# Fitting an antibody to rare lipoprotein A

How can an antibody engage a surface that mixes hydrophobic side chains, positive charges and exposed backbone? It has to cover the nonpolar groups while finding partners for the polar ones it takes away from water. The target here is rare lipoprotein A from Hyphomicrobiales, possibly a single domain of it, and the binder is an antibody Fv.

Target sequence: MNPSAMTAAHKTLPLGSKIRVTNQRNGKTIIVRINDRGPFIRGRVLDLSKGAASQLGFIQSGHTNVCFEKIN

Starting Fv: VH: QVQLVQSGAEVKKPGSSVKVSCKASGGNFKLYLLSWVRQAPGQGLEYLGYIEPIFDTANYNEKFKGRVTITADKSTSTAYMELSSLRSEDTAVYYCARERMSINVSYPENMVWGQGTMVTVSS VL: DVVMTQSPLSLPVTLGQPASISCRSSQSLVDSNGDTYLNWFQQRPGQSPRRLIYKVSNRDSGVPDRFSGSGSGTDFTLKISRVEAEDVGVYYCMQDLSLTATFGQGTKLEIK

Computed backbone of the complex, before any changes:
Amino acid sequence: MNPSAMTAAHKTLPLGSKIRVTNQRNGKTIIVRINDRGPFIRGRVLDLSKGAASQLGFIQSGHTNVCFEKIN
Amino acid sequence: QVQLVQSGAEVKKPGSSVKVSCKASGGNFKLYLLSWVRQAPGQGLEYLGYIEPIFDTANYNEKFKGRVTITADKSTSTAYMELSSLRSEDTAVYYCARERMSINVSYPENMVWGQGTMVTVSS
Amino acid sequence: DVVMTQSPLSLPVTLGQPASISCRSSQSLVDSNGDTYLNWFQQRPGQSPRRLIYKVSNRDSGVPDRFSGSGSGTDFTLKISRVEAEDVGVYYCMQDLSLTATFGQGTKLEIK
Repeated sequence: MNPSAMTAAHKTLPLGSKIRVTNQRNGKTIIVRINDRGPFIRGRVLDLSKGAASQLGFIQSGHTNVCFEKIN
Repeated sequence: QVQLVQSGAEVKKPGSSVKVSCKASGGNFKLYLLSWVRQAPGQGLEYLGYIEPIFDTANYNEKFKGRVTITADKSTSTAYMELSSLRSEDTAVYYCARERMSINVSYPENMVWGQGTMVTVSS
Repeated sequence: DVVMTQSPLSLPVTLGQPASISCRSSQSLVDSNGDTYLNWFQQRPGQSPRRLIYKVSNRDSGVPDRFSGSGSGTDFTLKISRVEAEDVGVYYCMQDLSLTATFGQGTKLEIK
């Protein structure tokens, strides 16, 4: 399994930071590593890689209740 | 139902600081970002910045150049805006607002606004 | 900074008649995904602002269907098909493509 496929972008968290993301609608939980900057759009907190979004069971709408937790 | 309740009106002298609170009830405070917007008497809306409470990360309108600090206390579901080195031009109603944080695609939900806090800066 | 310019700034309207408010941005509000980040807000006298429209044309929950938004790129319009007494207030366009949102100057809608 390629760990880099479980990645996300965040505006300011240190690169290499790990966060736990839980989709509260389906109960799925993933861990992603911050490897990029952005998104630089107000209100958008994370951009998950395609692999991470797929594993989370993320729906196109993006309105699923999602909880975050820093792991560091 | 989600409510945002702000602290009461304040009268301040030039050069001092003000800290306005915004307490959220209902909903999961960690899922939202909290924004601050102000409105001087008879004028339009001006954006100050926001905080992502889950990550304790804030972003500020550059116009305020280090005079504004936005913080949050997750344990009390309360956001704060502190404005320092007050000037008469800072006389305004200060609003907090919350909206859902989005992932990958922006999907806004209904915004919730606080009732506003009048801050008057006068000698 | 993205500058938002509204016209008119004052809009007297007869009850039951349509109203139209224009907003222009100093730069494109379209992101790389093709989404356009233009919003409309209403502020009734003595009240907090309320969002009416997001992403150009999408009404927020509870907003009457007499409110509609349109436009693209840098030019946008809010329309009210039949003005009602409760529509009195100030209307703002707002962009949130950038991290610092910016508002237009406001359009004061009044019943004449």

All structures and binding effects described here are computed, not measured. Residues are numbered sequentially along each chain, without an antibody numbering scheme.

At the start, heavy-chain CDR-H3 runs along the target backbone from Gly43 to Leu46, CDR-H2 meets target His10 and Phe68, and both chains surround target Arg42. Each variant is built on and compared with the reference, the best design so far.

## 1. Light-chain S98Q

Would this variant outcompete the reference for the target?

Result: Plausibly not; the two are predicted to be evenly matched. Serine and glutamine at this CDR-L3 position both only graze target Phe40 and Arg42, so the longer side chain appears to find nothing new. The reference stays.

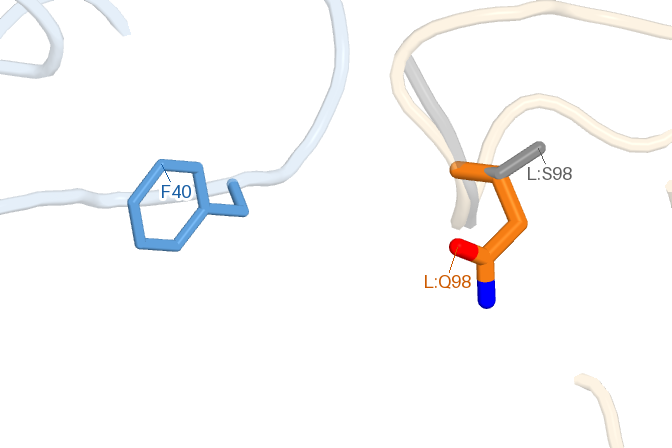
Light-chain S98Q near target Phe40, with the old side chain gray, the new one orange and target residues blue. Throughout, dashed lines are the polar contacts of just the one model drawn; the text goes by what most predictions agree on, which may be fewer bonds.

## 2. Heavy-chain S102T and S106G

Is binding preserved, improved or reduced by these CDR-H3 mutations?

Result: Reduced, in the prediction. Heavy-chain Thr102 keeps serine's backbone hydrogen bonds with target Gly43 and Val45. Heavy-chain Gly106, however, gives up serine's hydrogen bond to target Arg44 and merely brushes His63. The missing hydroxyl or a more flexible loop could be responsible, though neither mutation is tested alone. Both are set aside.

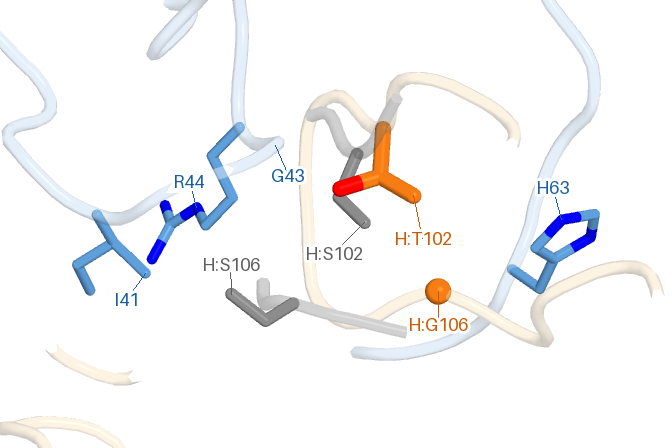
Heavy-chain S102T and S106G with target Ile41, Gly43, Arg44 and His63.

## 3. Heavy-chain I54V and S102T

What is this pair's effect on binding?

Result: Neutral, as computed. In CDR-H2, the smaller valine still rests against target Phe68. Heavy-chain Thr102 retains the backbone pairing and adds a side-chain hydrogen bond to the backbone of target Gly43, while the light chain loses some packing on target Ile41 and Arg42. These changes may offset each other. The reference stands.

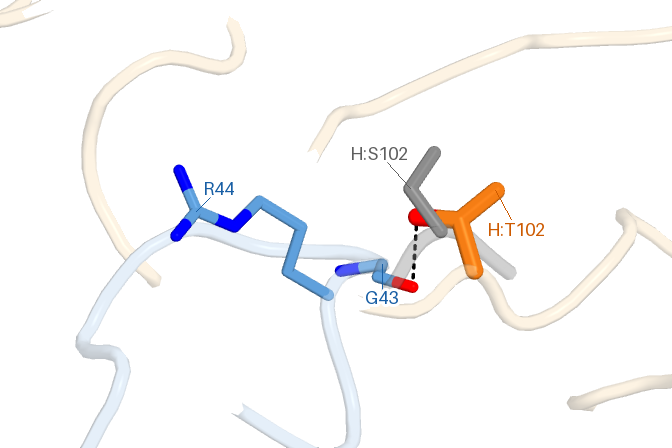
Heavy-chain S102T beside target Gly43 and Arg44.

## 4. Heavy-chain S102T and light-chain N33Y

If the budget covers only variants that improve binding, does this one qualify?

Result: It does not; predicted binding goes down. In CDR-L1, tyrosine lies against target Arg44, which asparagine hardly reaches, and heavy-chain Thr102 again adds its bond to target Gly43. Elsewhere, heavy-chain Arg100 gains hydrogen bonds to target Gln24 and Val66, but heavy-chain Glu52 loses its salt bridge with target Lys11. These mostly added contacts do not readily explain the decline. The reference is unchanged.

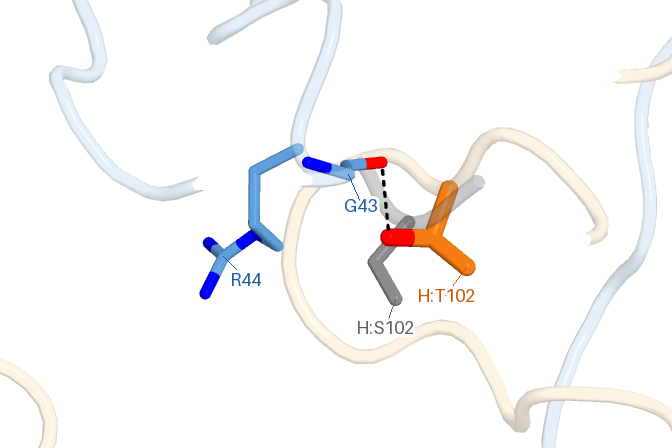
Heavy-chain S102T with target Gly43 and Arg44.

## 5. Heavy-chain I54V and light-chain L99E

Are these mutations likely to harm binding?

Result: No, they are predicted to be neutral. Heavy-chain Val54 maintains contact with target Phe68. In CDR-L3, glutamate keeps leucine's packing against target Lys11 and Phe40 but not Ile41. It forms no salt bridge with that lysine, and the bridge from heavy-chain Glu52 disappears. Heavy-chain Thr57 newly meets target Leu13, perhaps compensating. Neither mutation is kept.

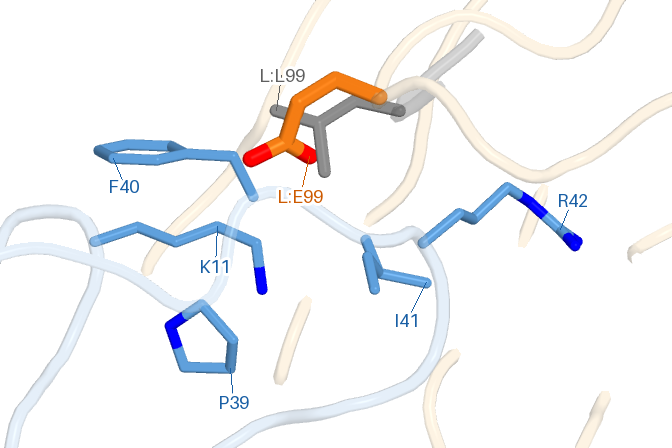
Light-chain L99E with target Lys11, Pro39, Phe40, Ile41 and Arg42.

## 6. Heavy-chain V105N

Would a panel without this variant be missing a better binder?

Result: Yes; it is predicted to bind better. Valine at this CDR-H3 position scarcely contacts target Arg44. Asparagine hydrogen-bonds to that arginine, and its backbone bonds to target Gln60. Its heavy-chain neighbors gain too: Arg100 and Ser102 bond to the backbone of target Val66 and Gly43, respectively, and Ser106 settles against target Phe58. An amide probably suits these polar surroundings better than a hydrocarbon does. This variant becomes the reference.

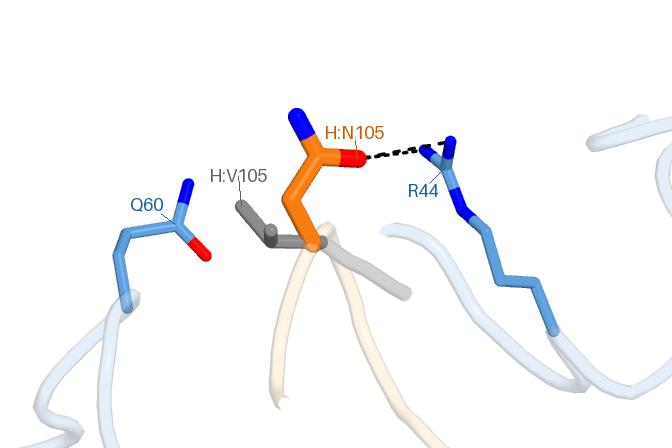
Heavy-chain V105N with target Arg44 and Gln60.

## 7. Heavy-chain F55L

Would this variant beat the reference in a contest for the target?

Result: No, it is expected to lose. The CDR-H2 phenylalanine sits against target His10, Leu13, Ile19, Val45 and Phe68. Leucine gives up all that packing and makes only a backbone hydrogen bond to target Lys70. Although hydrophobic, it apparently lacks the ring's reach and breadth. The phenylalanine stays.

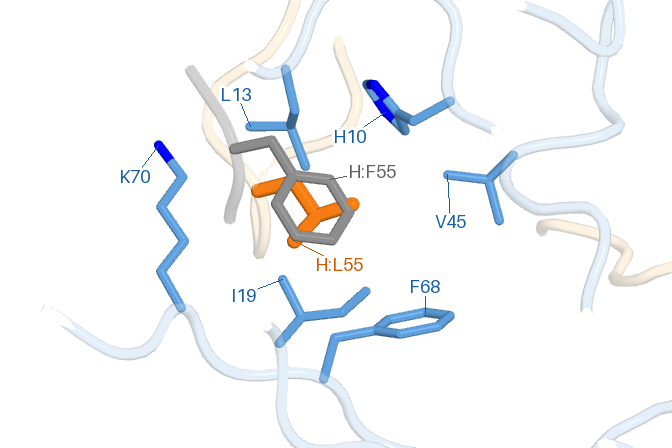
Heavy-chain F55L with target His10, Leu13, Ile19, Val45, Phe68 and Lys70.

## 8. Heavy-chain F55M and M101N

Do these mutations preserve, improve or reduce binding?

Result: They greatly reduce predicted binding. Heavy-chain Met55 reaches target Leu13, Ile19 and Phe68 but misses His10 and Val45. In CDR-H3, Asn101 keeps methionine's contact with target Val45 and gains a backbone hydrogen bond to target Thr64, yet loses Phe68. Thinning the cover over one hydrophobic patch while placing an amide beside it may be especially costly, although each mutation's share is unknown. Neither is carried forward.

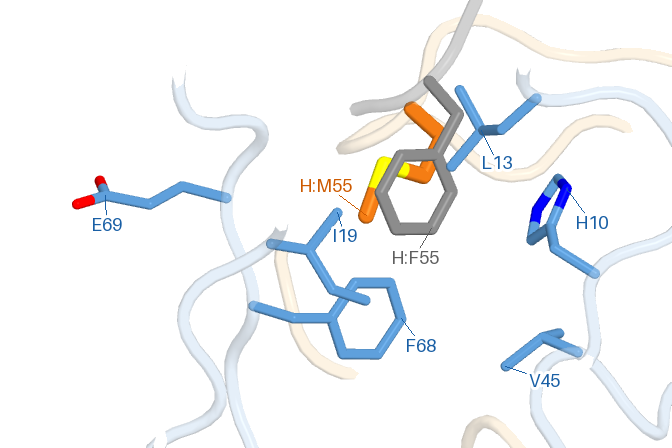
Heavy-chain F55M with target His10, Leu13, Ile19, Val45, Phe68 and Glu69.

## 9. Heavy-chain M101A

Which verdict describes this mutation's effect on binding?

Result: Negative, as modelled. Heavy-chain Met101 spans target Val45 and Phe68, whereas alanine reaches only Val45. Heavy-chain Ser106 also loses a hydrogen bond to target Thr64. Since alanine and asparagine both lose target Phe68, methionine's nonpolar length probably matters. The reference keeps it.

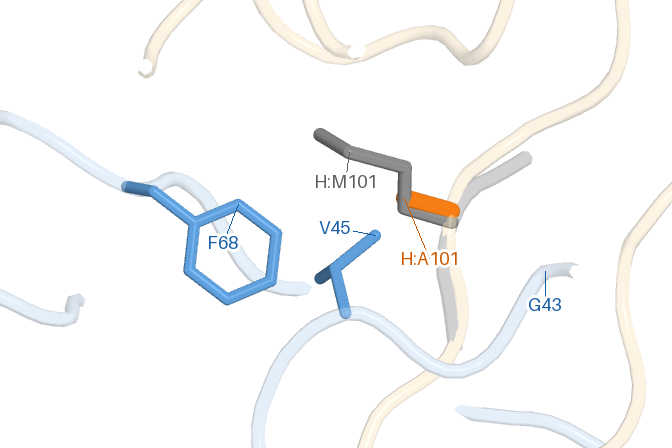
Heavy-chain M101A with target Gly43, Val45 and Phe68.

## 10. Heavy-chain S102T and light-chain N33Y

Built on the current reference, does this pair qualify for a budget reserved for better binders?

Result: It qualifies; predicted binding goes up. Heavy-chain Thr102 makes the same bonds to target Gly43 and Val45 that serine now does, and light-chain Tyr33 turns a glancing contact with target Arg44 into packing. Light-chain Asp96 gains backbone pairing with target Arg42. Heavy-chain Asn105 loses its bond to target Arg44 but leans on Gln60.

The same pair fares worse in variant 4, which differs only in lacking heavy-chain V105N, so its value evidently depends on that background. Both mutations join the reference.

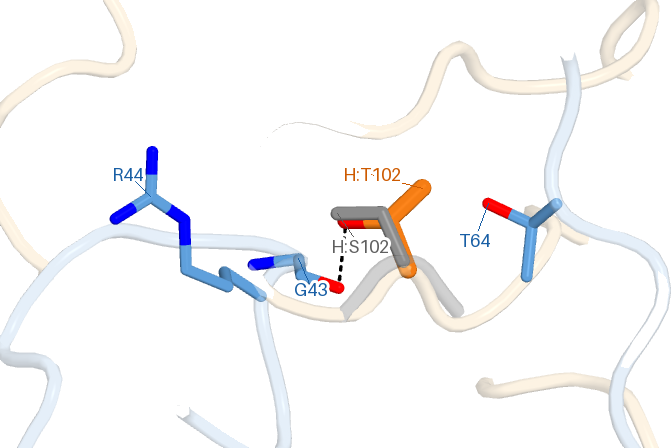
Heavy-chain S102T with target Gly43, Arg44 and Thr64.

## 11. Light-chain D31Y and L97I

Is this pair likely to be harmful to binding?

Result: No, it is predicted to be beneficial. In CDR-L1, Asp31 touches target Ile41 and forms a salt bridge with target Arg44. Tyrosine gives up the charge but spreads across target Pro39, Ile41 and Arg44. In CDR-L3, leucine's packing on target Ile41 fades to isoleucine's faint contact with Phe40 and Ile41. Heavy-chain Asn105 regains its bond to target Arg44, while heavy-chain Glu52 loses its hold on target His10 and Val45.

The ring's broad contact may outweigh the salt bridge, but no variant separates the two mutations. Both enter the reference.

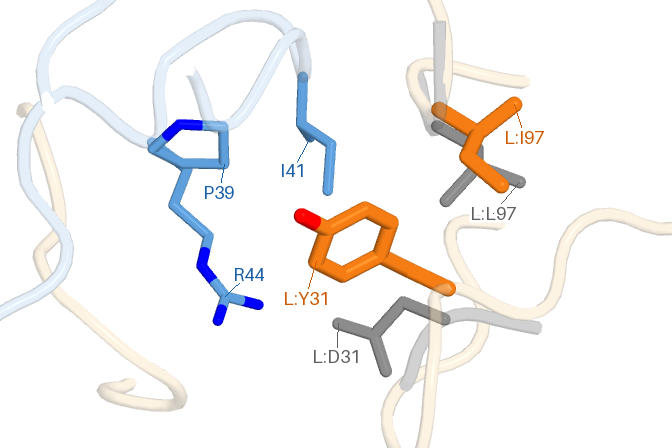
Light-chain D31Y and L97I with target Pro39, Ile41 and Arg44.

## 12. Heavy-chain I103Y

Would leaving this variant off a panel mean missing a better binder?

Result: No; predicted binding declines sharply. The CDR-H3 isoleucine nestles among target Leu46, Leu48, Phe58, Val66 and Phe68. Tyrosine loses both leucines, though it hydrogen-bonds to the backbone of target Thr64 and Val66. Heavy-chain Arg100 and Asn104 also lose bonds to target Thr64 and Arg44, respectively. The ring probably fits this hollow poorly and displaces its neighbors. The isoleucine stays.

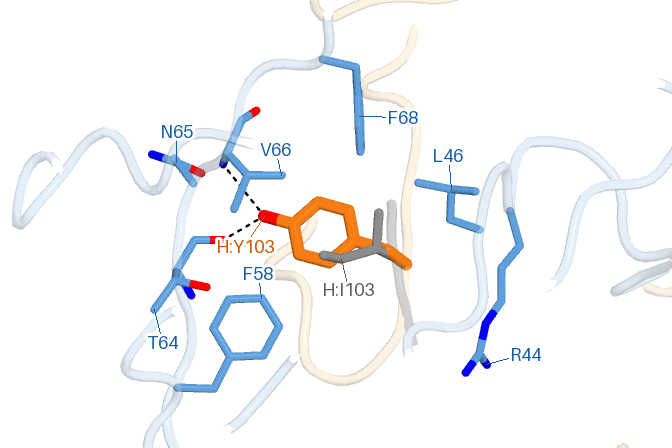
Heavy-chain I103Y with target Arg44, Leu46, Phe58, Thr64, Val66 and Phe68.

## 13. Heavy-chain R100P and light-chain S98Q

Would this variant win the target away from the reference?

Result: No, it is predicted to lose by a wide margin. In CDR-H3, Arg100 lies against target Thr64 and bonds to the backbone of Thr64 and Val66. Proline only skims target Gly43, and heavy-chain Tyr107 loses a backbone bond to target Thr64. Light-chain position 98 remains at the fringe of target Phe40 and Arg42.

Because S98Q alone looks neutral in variant 1, the likelier cause is proline, which donates no hydrogen bonds and constrains the loop. The reference stands.

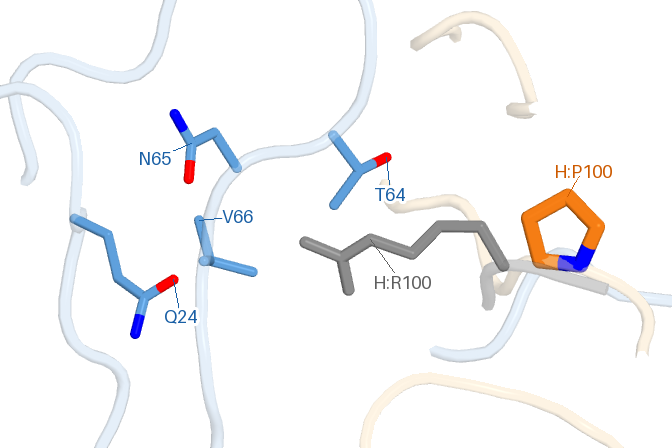
Heavy-chain R100P with target Gln24, Thr64, Asn65 and Val66.

## 14. Heavy-chain E52I and light-chain L99E

Following these mutations, is binding preserved, improved or reduced?

Result: Greatly reduced, as computed. In CDR-H2, Glu52 by now hardly contacts target Lys11 and Val45, and isoleucine packs against Val45. Light-chain Glu99 retains target Lys11 and Phe40, adding a salt bridge to the lysine but losing Ile41. Heavy-chain Arg100 and Asn105 lose contacts with target Thr64 and Arg44, respectively, as does light-chain Tyr31 with target Pro39.

The contacts do not clearly explain so large a drop. L99E is tolerated in variant 5, but with another partner and background, so the cause remains open. Neither mutation is kept.

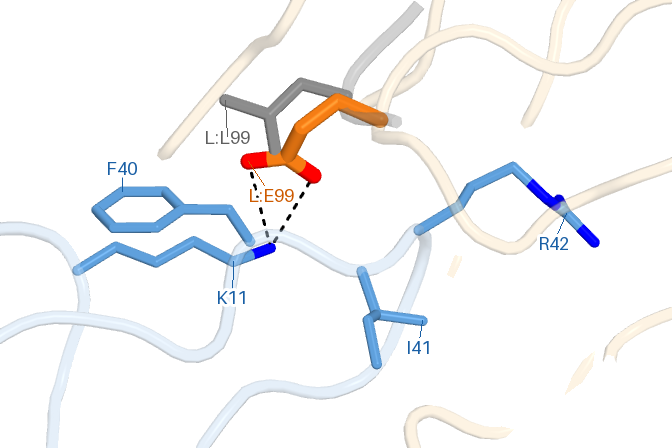
Light-chain L99E with target Lys11, Phe40, Ile41 and Arg42.

## 15. Light-chain S98Q

How does this mutation affect binding on the current reference?

Result: Neutral, by prediction. Where serine only grazes target Phe40 and Arg42, glutamine pairs its backbone with that of Arg42. Losses elsewhere may cancel the gain, including the bond from heavy-chain Asn105 to target Arg44 and the packing of light-chain Leu99 on target Ile41. The reference stays.

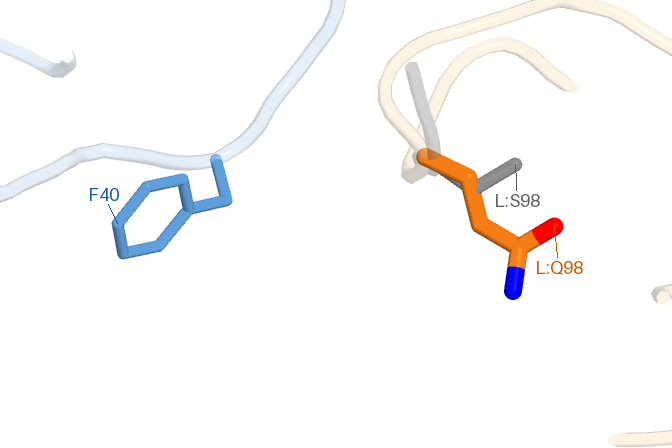
Light-chain S98Q beside target Phe40.

## What this target wants from a binder

The best design is variant 11, carrying heavy-chain S102T and V105N with light-chain D31Y, N33Y and L97I. It is predicted to bind far better than the start, and its interface is modelled with confidence.

Final Fv: VH: QVQLVQSGAEVKKPGSSVKVSCKASGGNFKLYLLSWVRQAPGQGLEYLGYIEPIFDTANYNEKFKGRVTITADKSTSTAYMELSSLRSEDTAVYYCARERMTINNSYPENMVWGQGTMVTVSS VL: DVVMTQSPLSLPVTLGQPASISCRSSQSLVYSYGDTYLNWFQQRPGQSPRRLIYKVSNRDSGVPDRFSGSGSGTDFTLKISRVEAEDVGVYYCMQDISLTATFGQGTKLEIK

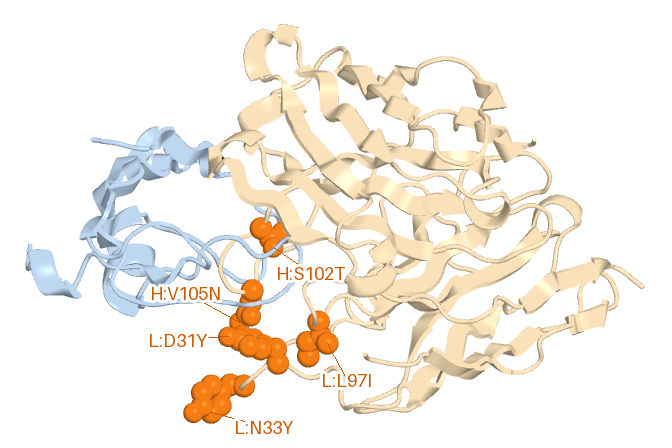
The final complex, with the target pale blue, the binder pale orange and side chains that differ from the start as orange spheres.

The predictions favor well-fitted hydrophobic side chains around target Val45 and Phe68: on the heavy chain, an aromatic Phe55, a long Met101 and a branched Ile103. Beside them, heavy-chain Arg100, Thr102 and Asn104 hydrogen-bond to the target backbone. Target Arg42 keeps its acidic partners, heavy-chain Glu99 and light-chain Asp96, though no variant tests them.

Around target Arg44, the predictions favor a polar heavy-chain Asn105, the only gain traced to a single mutation. Light-chain tyrosines at 31 and 33 each arrive with a partner mutation, and the pair containing Tyr33 helps only with Asn105 present.

The predictions argue against shrinking heavy-chain Phe55 or Met101 and against tyrosine at heavy-chain 103. On weaker evidence from paired mutations, they also discourage heavy-chain Pro100, heavy-chain Gly106, and heavy-chain Ile52 combined with light-chain Glu99. Overall, they favor preserving the hydrophobic core and backbone pairing while refining the contacts around target Arg44.